# Substitutions in a minibinder against a MarR family regulator

The target is a MarR family transcriptional regulator from Arcobacteraceae.

Target sequence: MKKELIALASKVTDLSNKLIISQLEKNNINGIVPSHGSIFILLYENEQVTMKDIADFVHKTKPTVTILVDKLVKMGYVKKEKSKTDSRVTFVELTQKGKDLKPVFEEISNNINNIIYKNLTTNEAVQTEKTLRKVIANLNFEDIV

Starting binder: ERERESIALLSLYALLVKYFEASNGKNSAKAFYKLRKEASSNPDKSRAFDKYGFLFFFFLLFLSEERKKEQ

Predicted complex (target, then binder):
């Protein structure tokens, strides 16, 4: 046995990541980075947030968050609005174009899984996932002592 | 190294599933926030999170969509 489990997992994740980038490009979604995904997650589940909420969520400095958010504003996915009661607060929310990206992202997610599983029998898929869960449990460290 | 990133990635993946299920599949932002906090405490996890953040994003969307199909 070659004991290649971690190396194979690494290759699967690298290829999956490249596939994601290719699917984004195919849908004309160019120039977003992983931190933008974090912002979309926050905004899909919270109708409106502040710039501070975003900075806390992504663990980035306020200048960095401004750059990330302004990119999404320029692309038409989000809008900013100063609070009328406290000018130090800036609200951020999705535009309709930004809301319309969610089904596109969901389609990309489904396509990725269709590609990953297309040549696996049901038994192969189930056994692979079961085995990986065992490996993850072993790596959880609480049971190693 | 690359294999330490892969171990960190597997750990983060398992935690994302755990956190998503703890929120009854209804608060992906809370699950993702907890994952990000965990990642920030370990350099290998932080690098894995930065490099593979799209995987976590699209996996979370997949979990949310599968939850809807169970209805």
């Amino acid at each position: 046995m070659k004991k290649e489990l971690i190396a194979l997992a690494s290759k699967v994740t690298d290829l999956s990541n490249k596939l994601i980038i290719s699917q984004l490009e195919k849908n004309n979604i160019n120039g977003i980075v992983p931190s933008h995904g974090s912002i979309f997650i926050l905004l899909y589940e919270n109708e409106q947030v502040t710039m501070k909420d975003i900075a806390d969520f992504v663990h980035k400095t306020k200048p960095t968050v401004t750059i990330l958010v302004d990119k999404l504003v320029k692309m038409g996915y989000v809008k900013k609005e100063k609070s009328k009661t406290d000018s130090r607060v800036t609200f951020v929310e999705l535009t309709q174009k930004g809301k319309d990206l969610k089904p596109v992202f969901e389609e990309i997610s489904n396509n990725i899984n269709n590609i990953i599983y297309k040549n696996l029998t049901t038994n192969e898929a189930v056994q692979t996932e079961k085995t990986l869960r065992k490996v993850i449990a072993n790596l959880n460290f609480e049971d190693i002592v | 190294e690359r294999e330490r990133e892969s171990i960190a990635l597997l750990s983060l993946y398992a935690l994302l599933v755990k956190y998503f299920e703890a929120s009854n599949g209804k608060n992906s932002a809370k699950a993702f926030y907890k994952l990000r906090k965990e990642a920030s405490s370990n350099p290998d996890k932080s690098r894995a999170f930065d490099k593979y953040g799209f995987l976590f994003f699209f996996f979370l969307l997949f979990l949310s969509e599968e939850r809807k199909k169970e209805q």

All structures and outcomes here are computed predictions, with no experimental testing behind them.

## Arginine 36 to serine, tyrosine 52 to arginine, phenylalanine 54 to leucine

In the starting binder, our first template, Arg36 hydrogen-bonds to the backbone of target Val58, Tyr52 bonds to target Asp14, and Phe54 sits among target Ile20, Leu24, Ile32, Val33 and Pro34.

The combination is predicted to be severely damaging and is dropped. It yields no reliable binding geometry. Lost aromatic packing is a plausible cause, but no single substitution can be blamed.

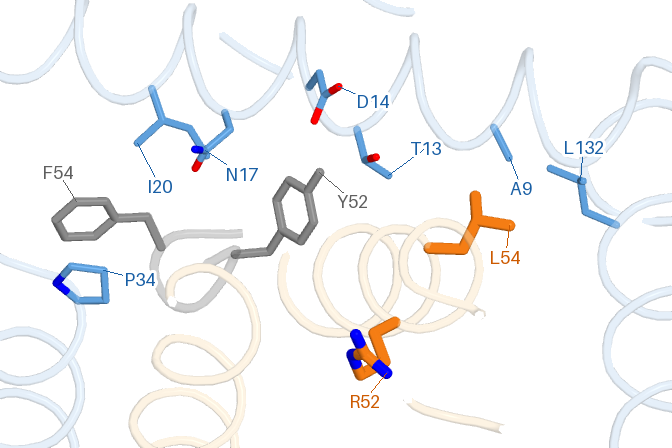
Phenylalanine 54 to leucine and tyrosine 52 to arginine, overlaid on the template's pose near target Asp14, Ile20 and Pro34, with old side chains gray, new ones orange and target residues blue. Here and below, any dashes link polar atoms that lie close in one sampled model; the discussion ignores those that don't recur across predictions.

## Isoleucine 7 to leucine, lysine 51 to asparagine, phenylalanine 58 to tryptophan

Binder Ile7 touches target Leu139, Lys51 grazes target Asn17, and Phe58 nestles among target Ile20, Phe105, Ile108 and Ser109.

The predicted effect is strongly negative, so the template stays. The binder cannot be placed with confidence, perhaps because tryptophan is too bulky for the Phe58 site.

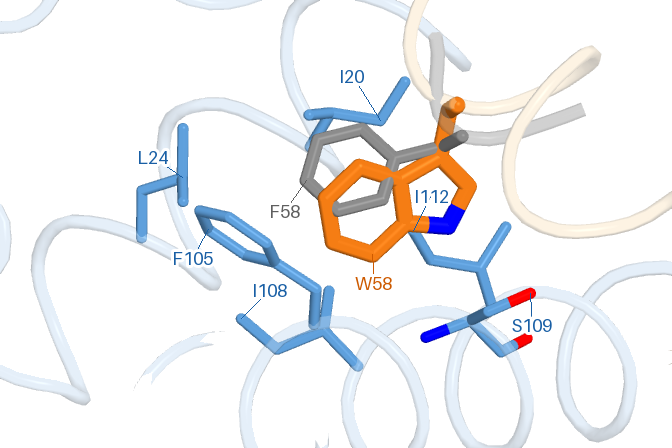
Phenylalanine 58 to tryptophan beside target Ile20, Phe105 and Ile108.

## Tyrosine 52 to valine, phenylalanine 57 to leucine

On binder helix 3, Tyr52 lies against target Thr13 and Asn17, while Phe57 meets target Gly37, Phe40, Ile41 and Phe105.

This design is computed to be unfavorable and is discarded. Its placement is uncertain, but the smaller side chains probably cover less of the surface the rings occupy.

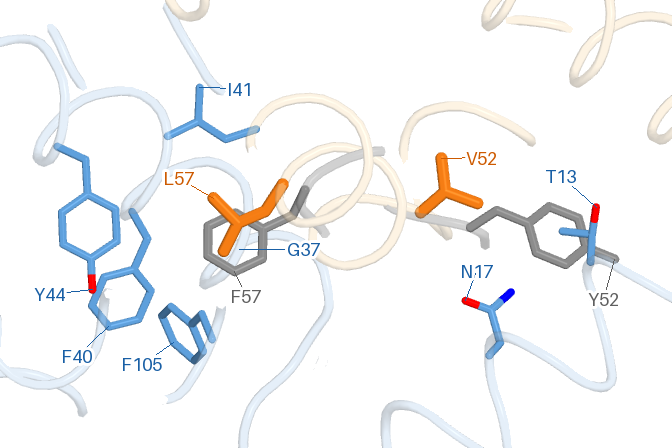
Tyrosine 52 to valine and phenylalanine 57 to leucine, with target Thr13, Asn17, Phe40 and Phe105.

## Serine 11 to glutamine, asparagine 27 to serine, glutamate 65 to arginine

Binder Ser11 has no consistent partner, loop residue Asn27 only brushes target Glu45, and Glu65 sits near the likewise negative target Glu106.

The modelled interaction gets stronger, and this becomes the template. Gln11 hydrogen-bonds to the backbone of target Leu139, Ser27 takes over a bond to target Glu45 from binder Ser28, and Arg65 forms a salt bridge with target Glu106. Relieving charge repulsion likely helps, though its share is not isolated.

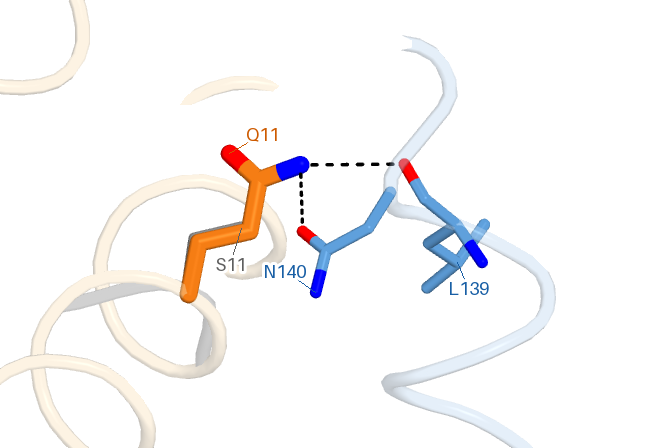
Serine 11 to glutamine near target Leu139 and Asn140.

## Glutamine 11 to leucine

Gln11, on binder helix 1, bonds to the backbone of target Leu139.

Leucine is predicted to be tolerated, without gain, and is not kept. It reaches target Val145, so new nonpolar contact may offset the lost bond.

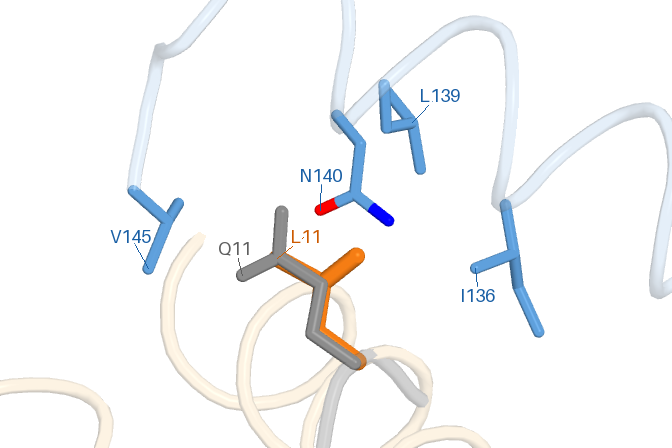
Glutamine 11 to leucine with target Leu139 and Val145.

## Isoleucine 7 to phenylalanine, phenylalanine 58 to arginine, phenylalanine 62 to tyrosine

Binder Ile7 rests on target Leu139, Phe58 occupies the hydrophobic patch around target Phe105, and Phe62 skims target Ser109 and Asn113.

The predicted effect is negative, leaving the template unchanged. Phe7 adds contact with target Ile6, and Tyr62 stays peripheral. Arg58 hydrogen-bonds to target Ser109 and Asn113 but loses Phe105 and Ile108. Putting a charge in this greasy site is the likeliest cost.

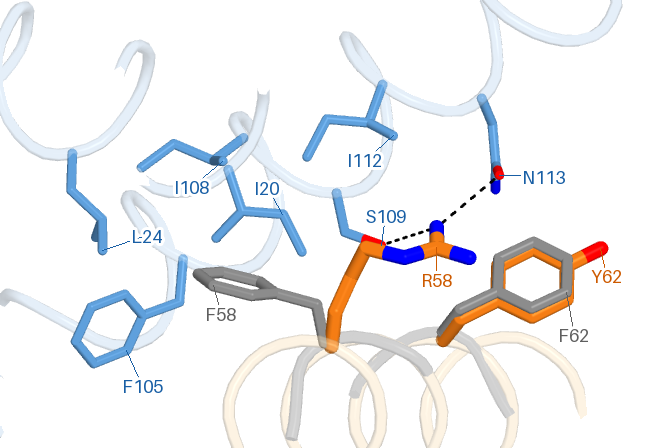
Phenylalanine 58 to arginine and phenylalanine 62 to tyrosine, with target Phe105, Ser109 and Asn113.

## Lysine 51 to arginine, phenylalanine 62 to proline, arginine 65 to glutamine

Binder Lys51 and Phe62 make only glancing contacts, whereas Arg65 pairs with target Glu106.

The modelled interaction gets weaker, and the design is set aside. Arg51 remains marginal, Pro62 touches target Ser109, and Gln65 meets target Glu106 without a salt bridge. That loss may matter, and proline may also distort helix 3.

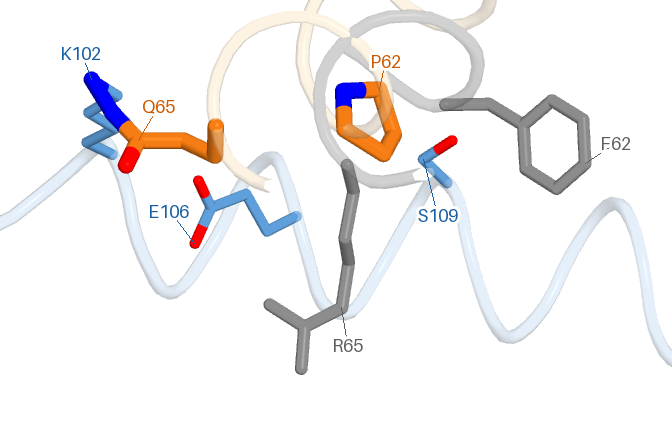
Arginine 65 to glutamine and phenylalanine 62 to proline near target Glu106 and Ser109, with the old binder overlaid on the new pose.

## Leucine 55 to valine

Leu55, on binder helix 3, leans on target Ser16 and Ile20.

The substitution is computed to be neutral, and leucine stays. Valine keeps target Ile20 and trades Ser16 for Thr13 and Asn17, suggesting some latitude in aliphatic shape.

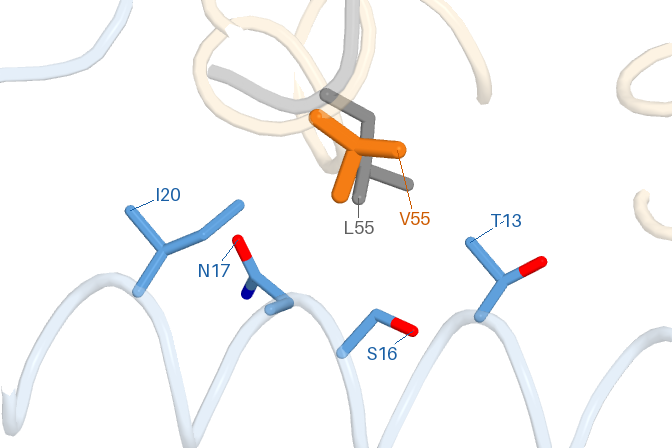
Leucine 55 to valine among target Thr13, Ser16, Asn17 and Ile20.

## Valine 17 to isoleucine, lysine 30 to serine, lysine 45 to glutamine

Binder Val17 and Lys30 lack stable target contacts, while Lys45 forms a salt bridge with target Glu142.

The modelled interaction hardly changes, so none is adopted. Ile17 just reaches target Arg133, and neither Ser30 nor Gln45 finds a partner. The lost bridge therefore seems dispensable.

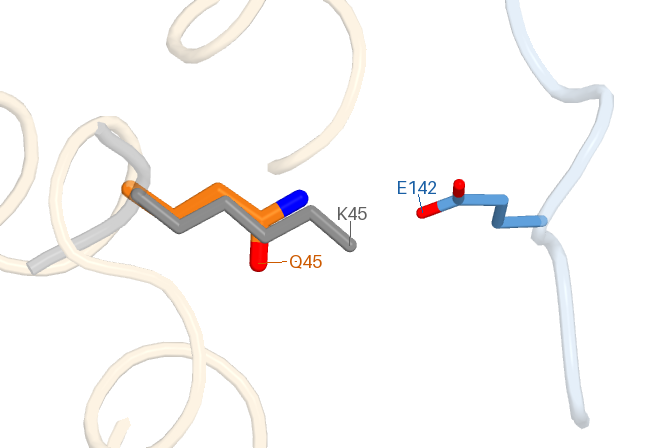
Lysine 45 to glutamine near target Glu142.

## Leucine 61 to tyrosine

Leu61, on binder helix 3, sits against target Phe105.

Tyrosine is predicted to be damaging and is not retained. It touches target Ile41 and Lys102 and hydrogen-bonds to Glu45, but leaves Phe105. The new contacts apparently cannot replace that hydrophobic fit.

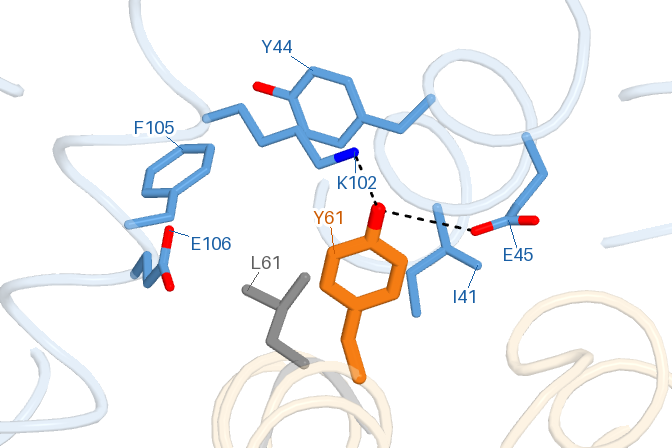
Leucine 61 to tyrosine with target Ile41, Glu45, Lys102 and Phe105.

## Serine 6 to lysine

Ser6, on binder helix 1, hydrogen-bonds to target Ser10.

The predicted effect is negligible, and serine remains. Lysine preserves the bond and adds a salt bridge to target Asp14, but binder Arg2 loses those same interactions. One residue seems simply to replace another.

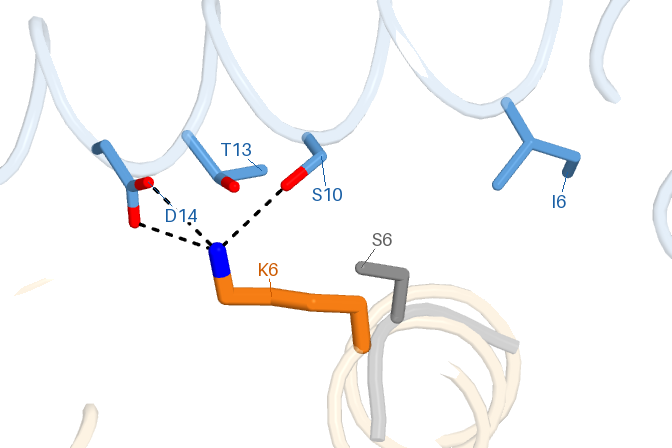
Serine 6 to lysine beside target Ser10 and Asp14.

## Phenylalanine 32 to methionine

Phe32, on binder helix 2, contacts target Ser38, Ile41 and Phe57.

Methionine is computed to be favorable and joins the template. It touches only target Phe57, but binder Ser28 and Leu60 now meet target Ile41. A slimmer, flexible side chain may let its neighbors settle closer.

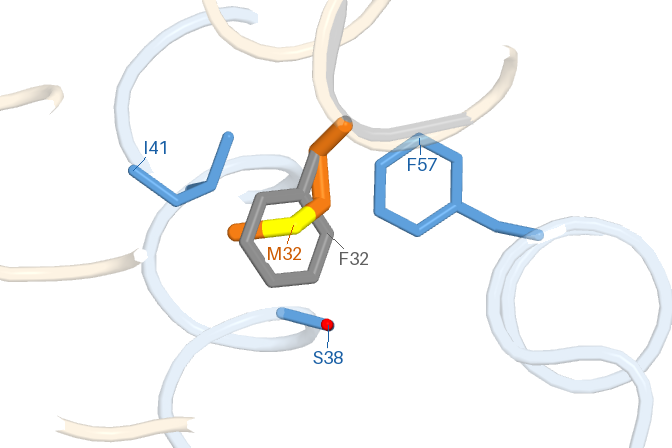
Phenylalanine 32 to methionine with target Ser38, Ile41 and Phe57.

## Leucine 9 to phenylalanine

Leu9, on binder helix 1, lies against target Thr13.

The substitution is predicted to be advantageous and is carried forward. Phe9 has the same partner, so the contacts alone do not explain the gain.

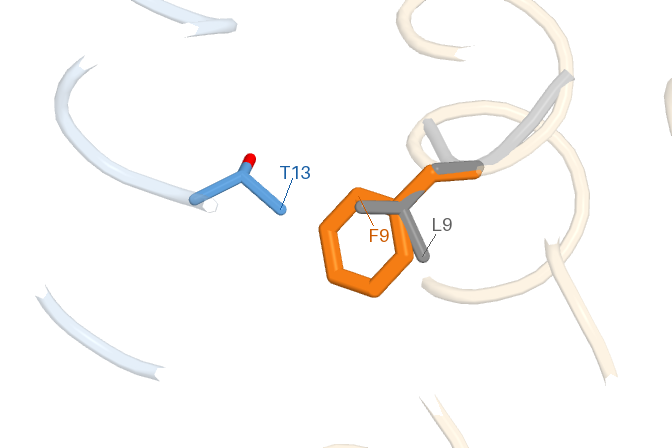
Leucine 9 to phenylalanine beside target Thr13.

## Phenylalanine 9 to tyrosine, leucine 10 to histidine

Binder Phe9 covers target Thr13, and neighboring Leu10 touches target Ile136.

The modelled interaction gets much weaker, and the template stands. Both contacts persist and His10 adds target Ala9, while binder Ala14 and Ser28 lose target Ile136 and Ile41, respectively. Burying polar groups may be costly here, though the two substitutions cannot be separated.

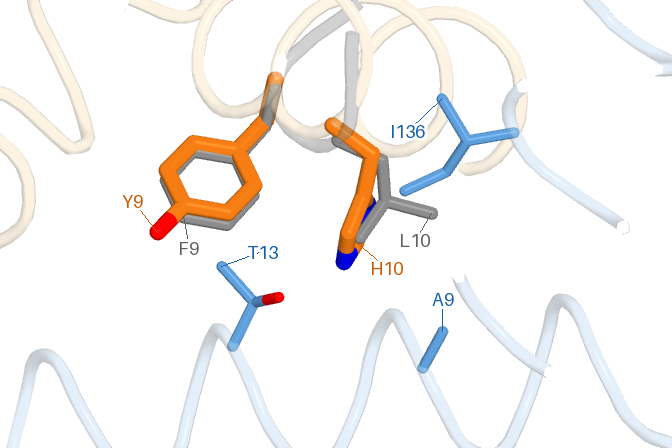
Phenylalanine 9 to tyrosine and leucine 10 to histidine, with target Ala9, Thr13 and Ile136.

## Alanine 14 to serine, serine 28 to leucine

Binder Ala14 touches target Ile136. Ser28, on helix 2, contacts target Ile41 and makes a backbone hydrogen bond to target Glu45.

The predicted effect is positive, and both enter the template. Those contacts survive, and binder Phe62 gains a backbone hydrogen bond to target Ser109. Leucine plausibly suits the nonpolar Ile41 better, but either substitution could be responsible.

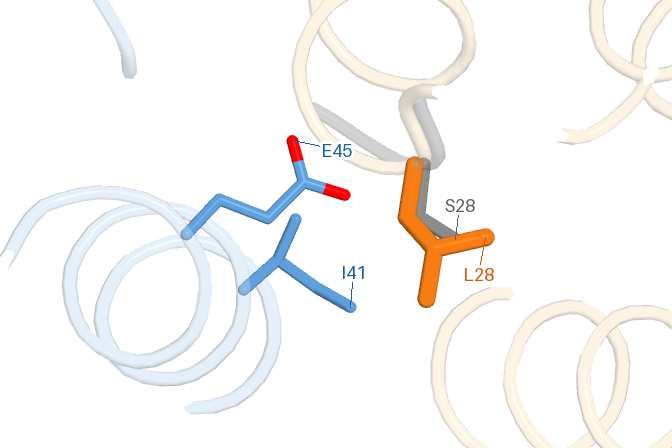
Serine 28 to leucine near target Ile41 and Glu45.

## Phenylalanine 62 to tyrosine

Binder Phe62 now rests on target Asn113 and has its backbone bond to target Ser109.

Tyrosine is predicted to be tolerated but no better, so it is left out. It keeps the Asn113 contact and loses the bond, and its hydroxyl appears to add nothing.

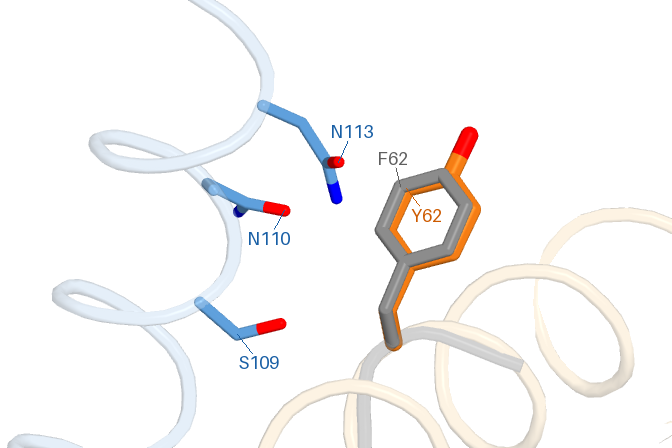
Phenylalanine 62 to tyrosine with target Ser109, Asn110 and Asn113.

## What this target wants from a binder

The best design, predicted to be far better than the start, carries Phe9, Gln11, Ser14, Ser27, Leu28, Met32 and Arg65.

Final binder: ERERESIAFLQLYSLLVKYFEASNGKSLAKAMYKLRKEASSNPDKSRAFDKYGFLFFFFLLFLSRERKKEQ

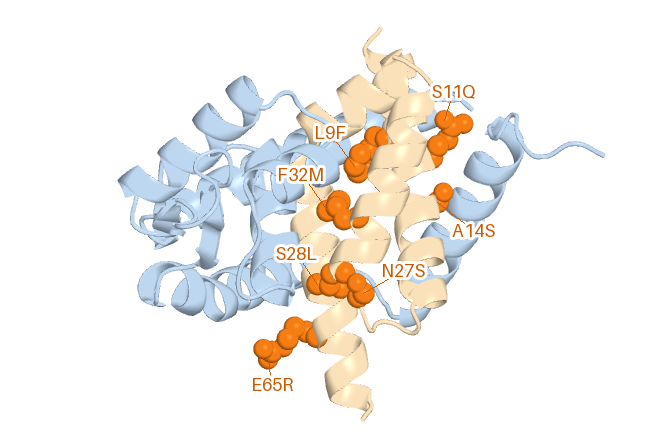
The final complex, with the target pale blue, the binder pale orange and side chains that differ from the start as orange spheres.

The predictions favor a hydrophobic face on binder helix 3. Phenylalanines at 54, 57 and 58 and aliphatic residues at 55 and 61 cover the target surface around Ile20, Ile41 and Phe105, while binder Tyr52 bonds to target Asp14.

On helix 1, they favor nonpolar Phe9 and Leu10 against target Thr13 and Ile136. Around helix 2, they favor flexible Met32 against target Phe57, with Leu28 on target Ile41 and Ser27 bonding to target Glu45. Avoiding an acid at binder position 65 may help, although the Arg65 salt bridge is not among the final contacts.

The predictions argue against tyrosine at binder position 61. Less directly, since these substitutions come in groups, they disfavor shrinking the helix 3 aromatics, arginine or tryptophan at 58, proline at 62, and added polarity at 9 and 10. Designs that trade hydrophobic contact with target Phe105 for hydrogen bonds are computed to bind more weakly.